Researcher: A lone tryptophan sits among the tyrosines and basic residues of the site on our target, nacre protein. The binder is a nanobody, with residues numbered sequentially along each chain.

Target sequence: MTLWILSIVALLSCTYSYGEQNCAQFGMCSGEERFGDTGCYNPGDIMKYPEACLTLRCQKIGNRYKAVFEKIECYYKGRCFRNNETWLQNRGDQCFLWTCTVTNKKYRFRPEPTSCQGK

Starting nanobody: QVQLVESGGGLVQAGGSLRLSCAASGRTFDVPVVGWFRQAPGKEREIVGAITIYSTGKYYADSVRGRVTISRDYAQNTVYLQMNSLKPEDTAVYYCAAALEYDVELLGRAEGYDYWGQGTQVTVSS

Backbone model:
Amino acid sequence: MTLWILSIVALLSCTYSYGEQNCAQFGMCSGEERFGDTGCYNPGDIMKYPEACLTLRCQKIGNRYKAVFEKIECYYKGRCFRNNETWLQNRGDQCFLWTCTVTNKKYRFRPEPTSCQGK
Amino acid sequence: QVQLVESGGGLVQAGGSLRLSCAASGRTFDVPVVGWFRQAPGKEREIVGAITIYSTGKYYADSVRGRVTISRDYAQNTVYLQMNSLKPEDTAVYYCAAALEYDVELLGRAEGYDYWGQGTQVTVSS
Repeated sequence: MTLWILSIVALLSCTYSYGEQNCAQFGMCSGEERFGDTGCYNPGDIMKYPEACLTLRCQKIGNRYKAVFEKIECYYKGRCFRNNETWLQNRGDQCFLWTCTVTNKKYRFRPEPTSCQGK
Repeated sequence: QVQLVESGGGLVQAGGSLRLSCAASGRTFDVPVVGWFRQAPGKEREIVGAITIYSTGKYYADSVRGRVTISRDYAQNTVYLQMNSLKPEDTAVYYCAAALEYDVELLGRAEGYDYWGQGTQVTVSS
């Protein structure tokens, strides 16, 4: 913390016009750039990224502000599937039962050949 | 079991461009992640970039920053690697790989990928 304070003590006229977006400078978490999120978030805020079925929470950890993992679900073709959720895929003469498996901070799909009949 | 086939490799002059393709044999890409790796002679295989198949998430190695783009053509079940401003040090065998698990910590690491193509040679002449 002290190492950055010295950088801020510039001339008053230069320091009063902040043209820079630095969320940590304001005690906030940065959004995930890979999802196009350039916003800042307060500690305790929930950060949702539906295109990855990812939920993070802004937390203050020591002297840092970090988006901490909260939840992930399986993202598949615009939908979020919960852990152990299944769906049927019909590929013509062959059908597959898909299973979403979520473990900790990761997910996988597990398609298994199955009958195309509903029961 | 996913079988991956790369294509589009070849000889190109420095400063040129090349587009590599990765197709899943006989099935759609039913995996969360596809990555592109390369291996130069005498060197270890290294990440070029990765894409989460059904989202906008992308990862690129620093060594190719600003020169490559990974994209997906869902209709053709193909993932592309567009390489521009090619340099002789980009000469390598390029591999397409697929990961059965989305794991943000392993996107840039070969051990996070379960299936690999046979590779396509890219040669950049000076």

Modeller: Every structure and outcome here is computed, and none rests on a binding measurement.

Researcher: What does phenylalanine in place of Asp30 do in the nanobody's CDR1?

Modeller: The starting design has no reliable placement on the target, so Asp30 has no assignable partners. Predicted affinity falls. The variant is also unplaced, leaving no contacts to explain why.

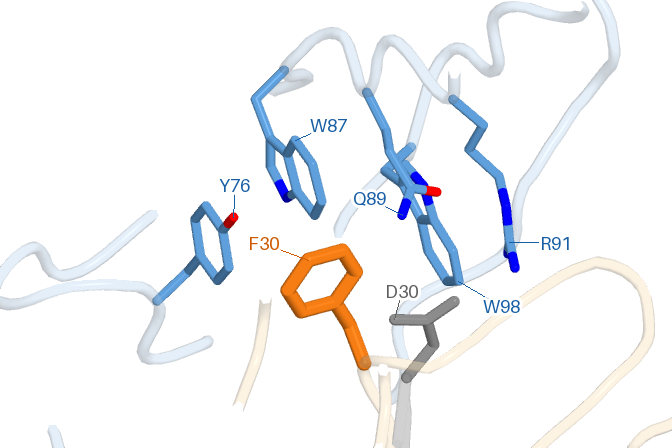
Phenylalanine (orange) in place of Asp30 (gray), with target residues including Tyr76, Arg91 and Trp98 in blue. Dashes in these pictures mark polar contacts in a single prediction; the discussion ignores those that don't recur across predictions.

Researcher: And arginine in place of Tyr54 in CDR2, with histidine in place of Tyr102 and tryptophan in place of Leu107 in CDR3?

Modeller: Together they are expected to hurt. The pose stays uncertain, and no single mutation can be blamed.

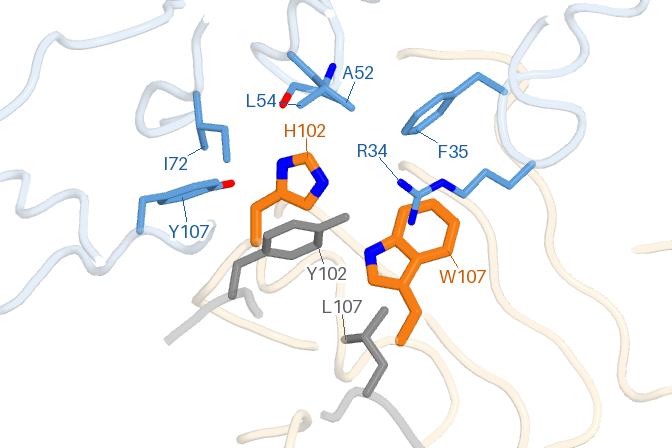
Histidine in place of Tyr102 and tryptophan in place of Leu107, with target Arg34, Phe35, Ile72 and Tyr107.

Researcher: How about isoleucine in place of Thr28 in CDR1, plus arginine in place of Tyr102?

Modeller: Predicted affinity falls below that of the start, again without a dependable pose to interpret.

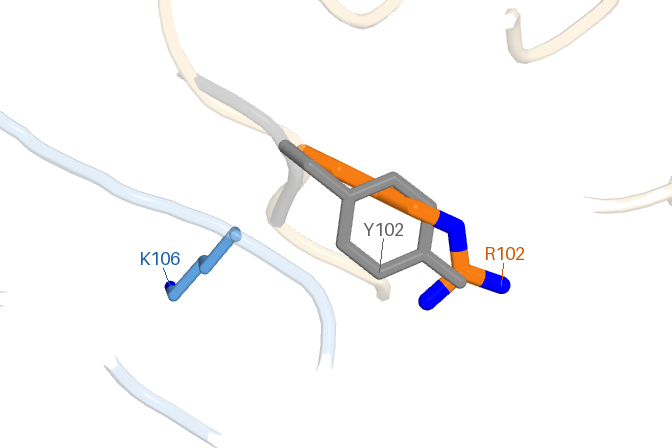
Arginine in place of Tyr102, with target Lys106 and the old binder overlaid on the new pose.

Researcher: Leucine in place of Tyr54, aspartate in place of Ser55 and asparagine in place of Tyr102?

Modeller: This set, which removes two aromatic rings and adds a negative charge, is expected to hurt. Its contacts are unresolved, and the start remains the current lead.

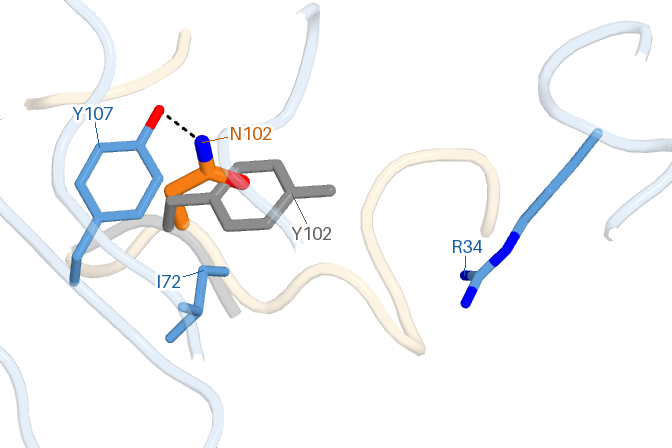
Asparagine in place of Tyr102, with target Arg34, Ile72 and Tyr107.

Researcher: What about tryptophan in place of Leu107 alone?

Modeller: Leu107 has no established contacts. Predicted affinity rises sharply, making this the current lead. The nanobody now settles on the target, with its Trp107 against target Arg34. A broad indole suits arginine's flat, charged group, so it may supply an anchor. The earlier variant carrying this tryptophan evidently loses the benefit through Arg54, His102 or both.

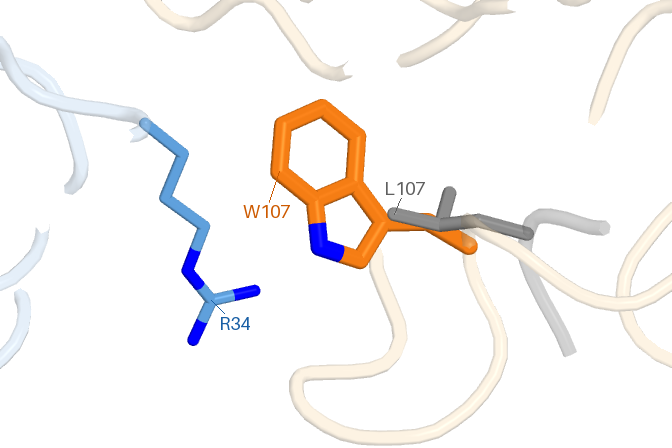
Tryptophan in place of Leu107, with target Arg34.

Researcher: Keeping that, what does isoleucine in place of Tyr54 do?

Modeller: Tyr54 rests against target Tyr75, Tyr76, Lys77 and Phe109. The mutation is expected to hurt badly, and the pose becomes uncertain. A branched hydrocarbon with neither ring nor hydroxyl may be a poor match for this aromatic, partly polar patch.

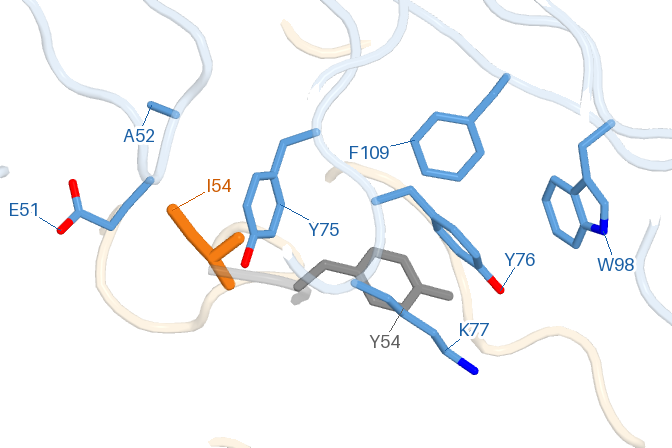
Isoleucine in place of Tyr54, with target Tyr75, Tyr76, Lys77 and Phe109.

Researcher: Suppose CDR2 takes lysine in place of Tyr54, aspartate in place of Ser55 and lysine in place of Gly57.

Modeller: Tyr54 occupies that same patch. Ser55 touches target Glu51 and Tyr75 and hydrogen-bonds to the Glu51 backbone, while Gly57 grazes target Arg34 and Phe35. Predicted affinity falls steeply, and no reliable pose remains. Repulsion could contribute, since an acid arrives near Glu51 and a base near Arg34.

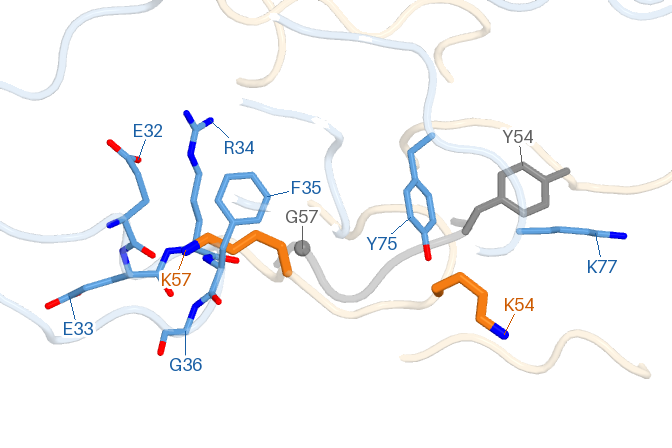
Lysines in place of Tyr54 and Gly57, overlaid on the earlier pose, with target Arg34, Phe35, Tyr75 and Lys77.

Researcher: And leucine in place of Ser55, tryptophan in place of Leu100 and leucine in place of Tyr102?

Modeller: Ser55 holds the backbone of target Glu51. In CDR3, Leu100 only brushes target Tyr107, Arg108 and Phe109, while Tyr102 lies against target Ile72 and Tyr107, bonding to the latter backbone to backbone. The combination is expected to hurt greatly. The placement is lost, perhaps through the missing hydroxyl at 55, added bulk at 100 or missing ring at 102.

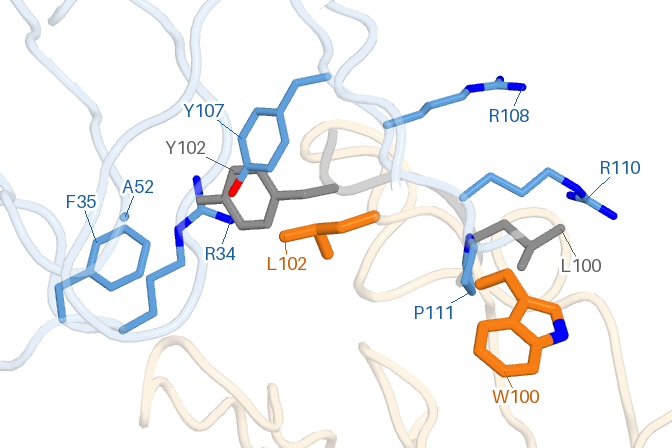
Leucine in place of Tyr102 and tryptophan in place of Leu100, with target Phe35, Tyr107 and Arg108.

Researcher: What follows from isoleucine in place of Val31 and asparagine in place of Ser55?

Modeller: Val31, in CDR1, just reaches target Phe109, and Ser55 meets target Glu51 and Tyr75. Predicted affinity falls. Neither replacement keeps a steady contact. The nanobody's Phe29 gains target Trp98 and its Arg27 leaves the like-charged target Arg91, but its Asp30 loses a salt bridge to Arg91 and its Tyr54 leaves Phe109. The loops seem to shift at a net cost.

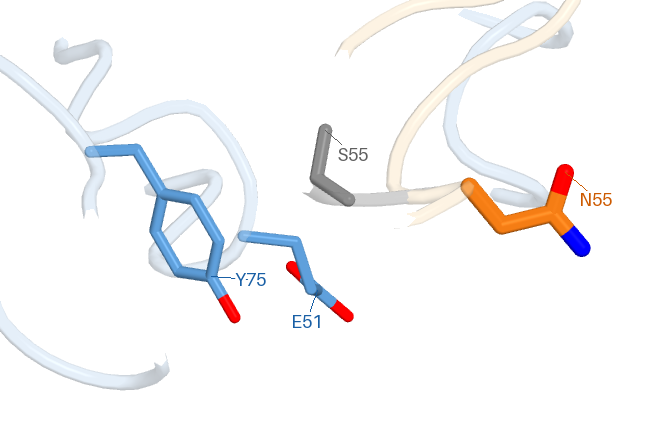
Asparagine in place of Ser55, with target Glu51 and Tyr75.

Researcher: How about leucine in place of Phe29 with serine in place of Tyr54?

Modeller: Phe29, in CDR1, has no stable partner, whereas Tyr54 touches target Tyr75, Tyr76, Lys77 and Phe109. Predicted affinity rises, and both mutations join the current lead. Leu29 also lacks a stable partner. Ser54 takes over from Ser55, hydrogen-bonding to the backbone of target Glu51 and touching Tyr75. The nanobody's Ile53 now reaches Tyr75, and its Asp30 touches and hydrogen-bonds to Tyr76. A small residue at 54 may let these neighbours approach, though this pair alone cannot assign credit.

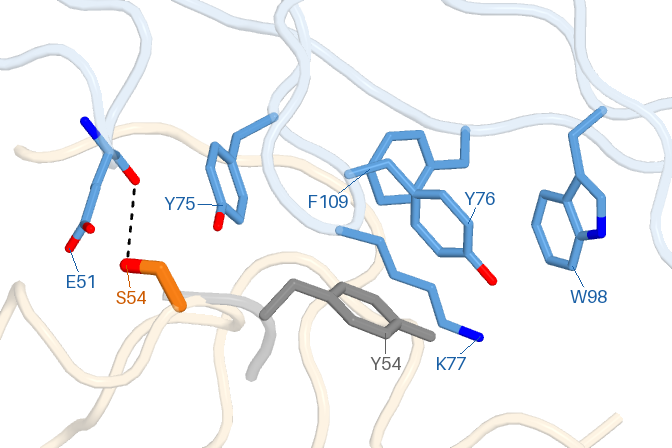
Serine in place of Tyr54, with target Glu51, Tyr75, Tyr76 and Phe109.

Researcher: From there, glutamate in place of Asp30, tyrosine in place of Ser54 and threonine in place of Lys58?

Modeller: Asp30 and Ser54 make the bonds just described, and Lys58 in CDR2 shares a backbone hydrogen bond with target Arg34. These mutations are expected to hurt. Glu30 forms a salt bridge with target Arg91 and touches Trp98, and Tyr54 meets target Tyr76. However, Thr58 has no steady contact, and the nanobody's Ile53 and Thr56 lose their packing. The looser CDR2 probably outweighs the gains.

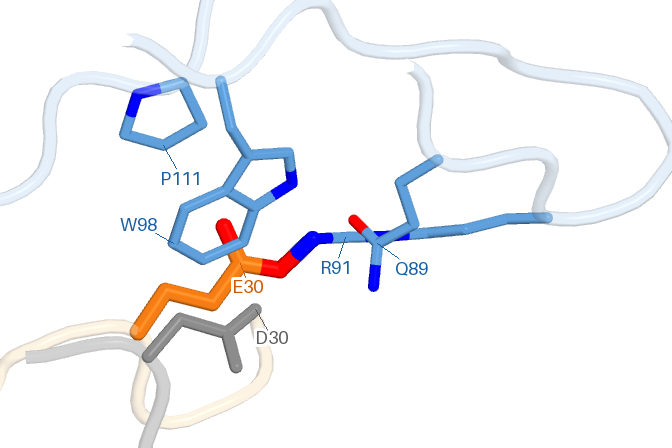
Glutamate in place of Asp30, with target Arg91 and Trp98 and the old binder overlaid on the new pose.

Researcher: What of leucine in place of Thr52, valine in place of Ile53 and tyrosine in place of Glu101?

Modeller: In CDR2, Thr52 skims target Phe35 and Ile53 leans on target Tyr75 and Tyr76. In CDR3, Glu101 lies against target Lys106 and Arg108. Here predicted affinity falls. Leu52 presses on Phe35 and Tyr101 adds target Tyr107, but Val53 keeps only Tyr75. The nanobody's Asp103 also loses its salt bridge to Lys106. Removing an acid beside two bases and shortening residue 53 are both plausible costs.

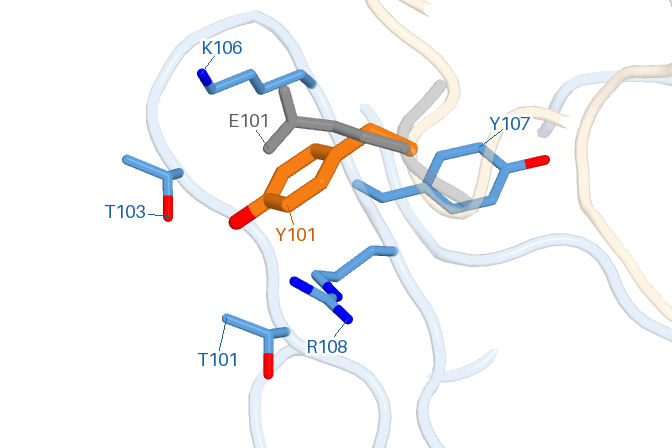
Tyrosine in place of Glu101, with target Lys106, Tyr107 and Arg108.

Researcher: Within CDR3, phenylalanine in place of Tyr102, histidine in place of Asp103 and aspartate in place of Glu105?

Modeller: Tyr102 sits against target Ile72 and Tyr107, while Asp103 and Glu105 form salt bridges with target Lys106 and Lys105, respectively. The trio is expected to help and enters the current lead. Phe102 and Asp105 preserve the old contacts, and His103 touches Lys106 without the salt bridge. Another bridge, from nanobody Arg65 to target Glu33, also goes. However, the nanobody's Val104 now meets target Phe69 and Lys105, with a backbone hydrogen bond to the latter. A closer CDR3 fit may explain the gain, although that bond also appears in the previous two variants.

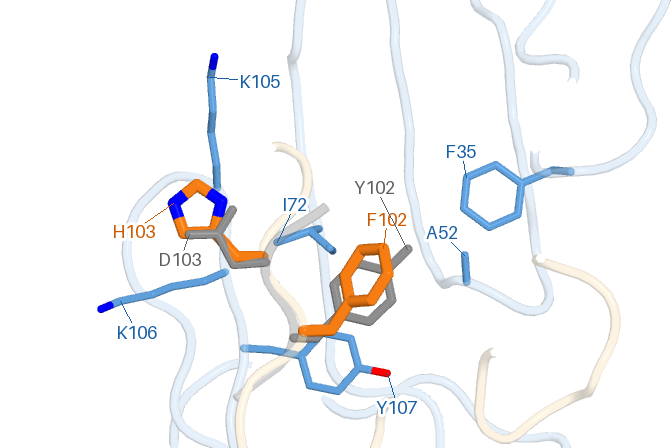
Phenylalanine in place of Tyr102 and histidine in place of Asp103, with target Ile72, Lys105, Lys106 and Tyr107.

Researcher: What does tyrosine in place of Ser54 do by itself?

Modeller: Ser54 bonds to the backbone of target Glu51 and touches Tyr75. Predicted affinity falls a long way. Tyr54 reaches target Tyr76 and Lys77, but the nanobody's Asp30 loses Tyr76 and its Ile53 loses Tyr75. The ring appears to make its contacts at their expense.

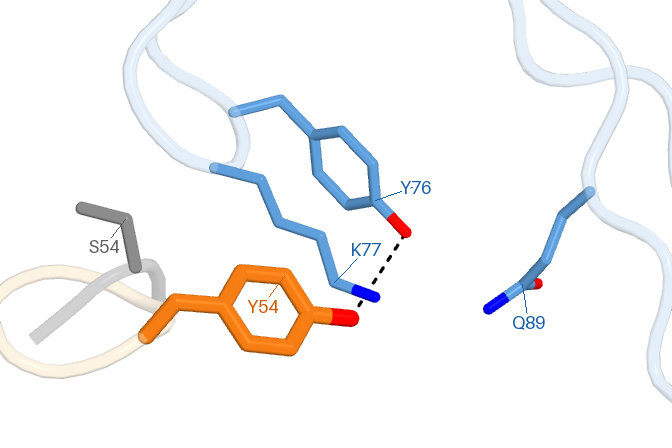
Tyrosine in place of Ser54, with target Tyr76, Lys77 and Gln89 and the old binder overlaid on the new pose.

Researcher: And proline in place of Thr56?

Modeller: This CDR2 threonine rests on target Glu51. The mutation is expected to hurt severely. Proline still touches Glu51, so the contacts do not explain it. Its constrained backbone or missing amide hydrogen might disturb the loop.

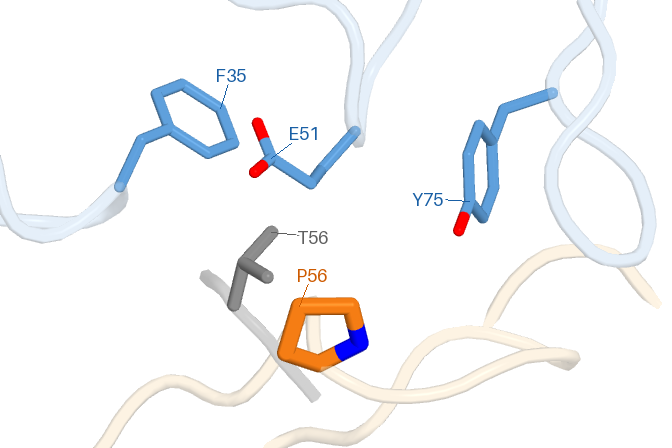
Proline in place of Thr56, with target Phe35, Glu51 and Tyr75.

Researcher: How does glutamate in place of Asp30 fare with tyrosine in place of Ser54?

Modeller: Asp30 bonds to target Tyr76, and Ser54 to the backbone of target Glu51. Predicted affinity falls. Glu30 keeps the Tyr76 bond, touches target Trp98 and forms a salt bridge with Arg91. Tyr54 contacts target Tyr75, Tyr76 and Lys77, bonding to the Lys77 backbone, but the nanobody's Ile53 again loses Tyr75. The fall is smaller than with tyrosine alone, suggesting that the longer acid partly compensates.

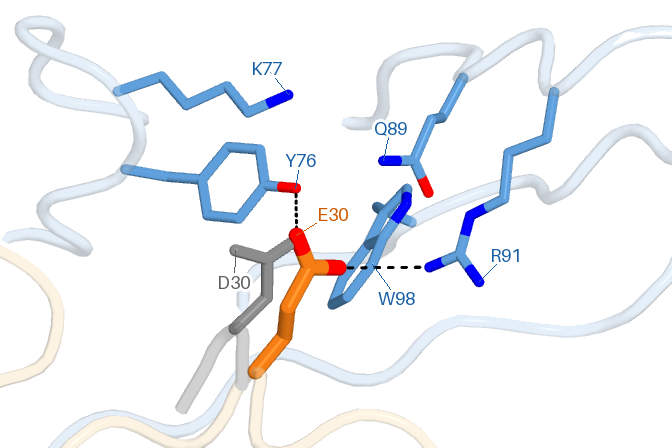
Glutamate in place of Asp30, with target Tyr76, Arg91 and Trp98.

Researcher: What about tyrosine in place of Ser54 with proline in place of Thr56?

Modeller: Both old residues contact target Glu51, and Ser54 also touches target Tyr75. The pair is expected to hurt greatly. Tyr54 spreads over target Tyr76, Lys77, Trp98 and Phe109, and Pro56 touches Glu51 and Tyr75. Yet the nanobody's Asp30 loses Tyr76 and its Ile53 loses Tyr75, and the extra packing apparently cannot make up for the disruption.

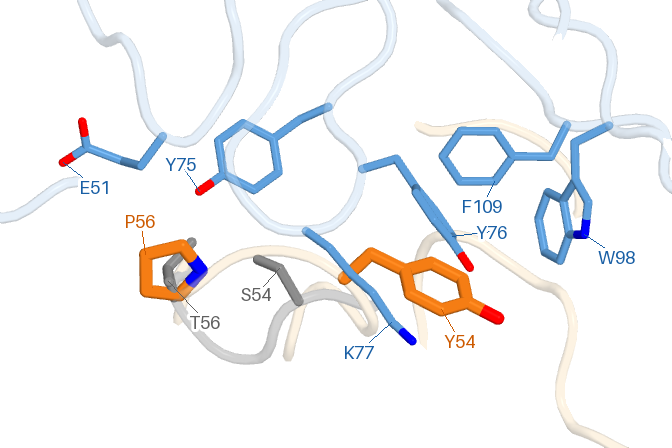
Tyrosine in place of Ser54 and proline in place of Thr56, with target Glu51, Tyr75, Tyr76 and Trp98 and the old binder overlaid on the new pose.

Researcher: Which design comes out best overall?

Modeller: The one carrying Leu29, Ser54, Phe102, His103, Asp105 and Trp107. Its interface is confidently modelled, and its predicted affinity is far above that of the start.

Final nanobody: QVQLVESGGGLVQAGGSLRLSCAASGRTLDVPVVGWFRQAPGKEREIVGAITISSTGKYYADSVRGRVTISRDYAQNTVYLQMNSLKPEDTAVYYCAAALEFHVDLWGRAEGYDYWGQGTQVTVSS

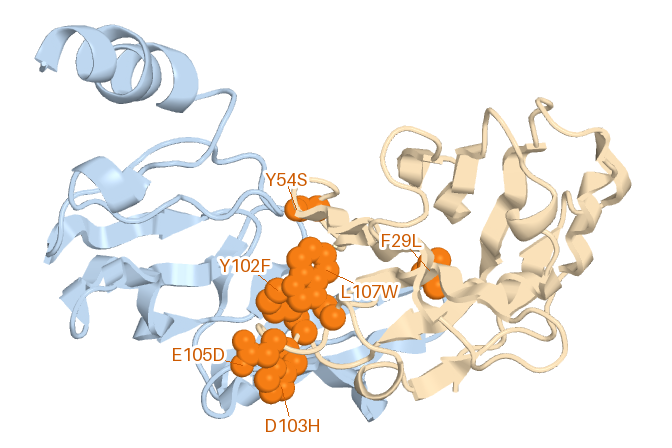
The whole final complex, with the target pale blue, the nanobody pale orange and the mutated side chains as orange spheres.

Researcher: So what does this target want from a binder?

Modeller: In CDR3, the predictions favor tryptophan at 107 against target Arg34, the clearest single gain. They also favor an aromatic ring at 102 against target Ile72 and Tyr107, backbone pairing through 102 and 104, and acids at 101 and 105 facing target Lys106, Arg108 and Lys105, though no variant isolates these features.

In the other loops, they favor a small hydrogen-bonding serine at 54 beside target Glu51, with isoleucine at 53 on target Tyr75 and Tyr76 and aspartate at 30 bonded to Tyr76. They disfavor isoleucine or tyrosine at 54 and proline at 56, and the variant that loads CDR2 with new charges fares poorly. A larger side chain can touch more of this target and still lower predicted affinity, so judge it also by what its neighbours lose.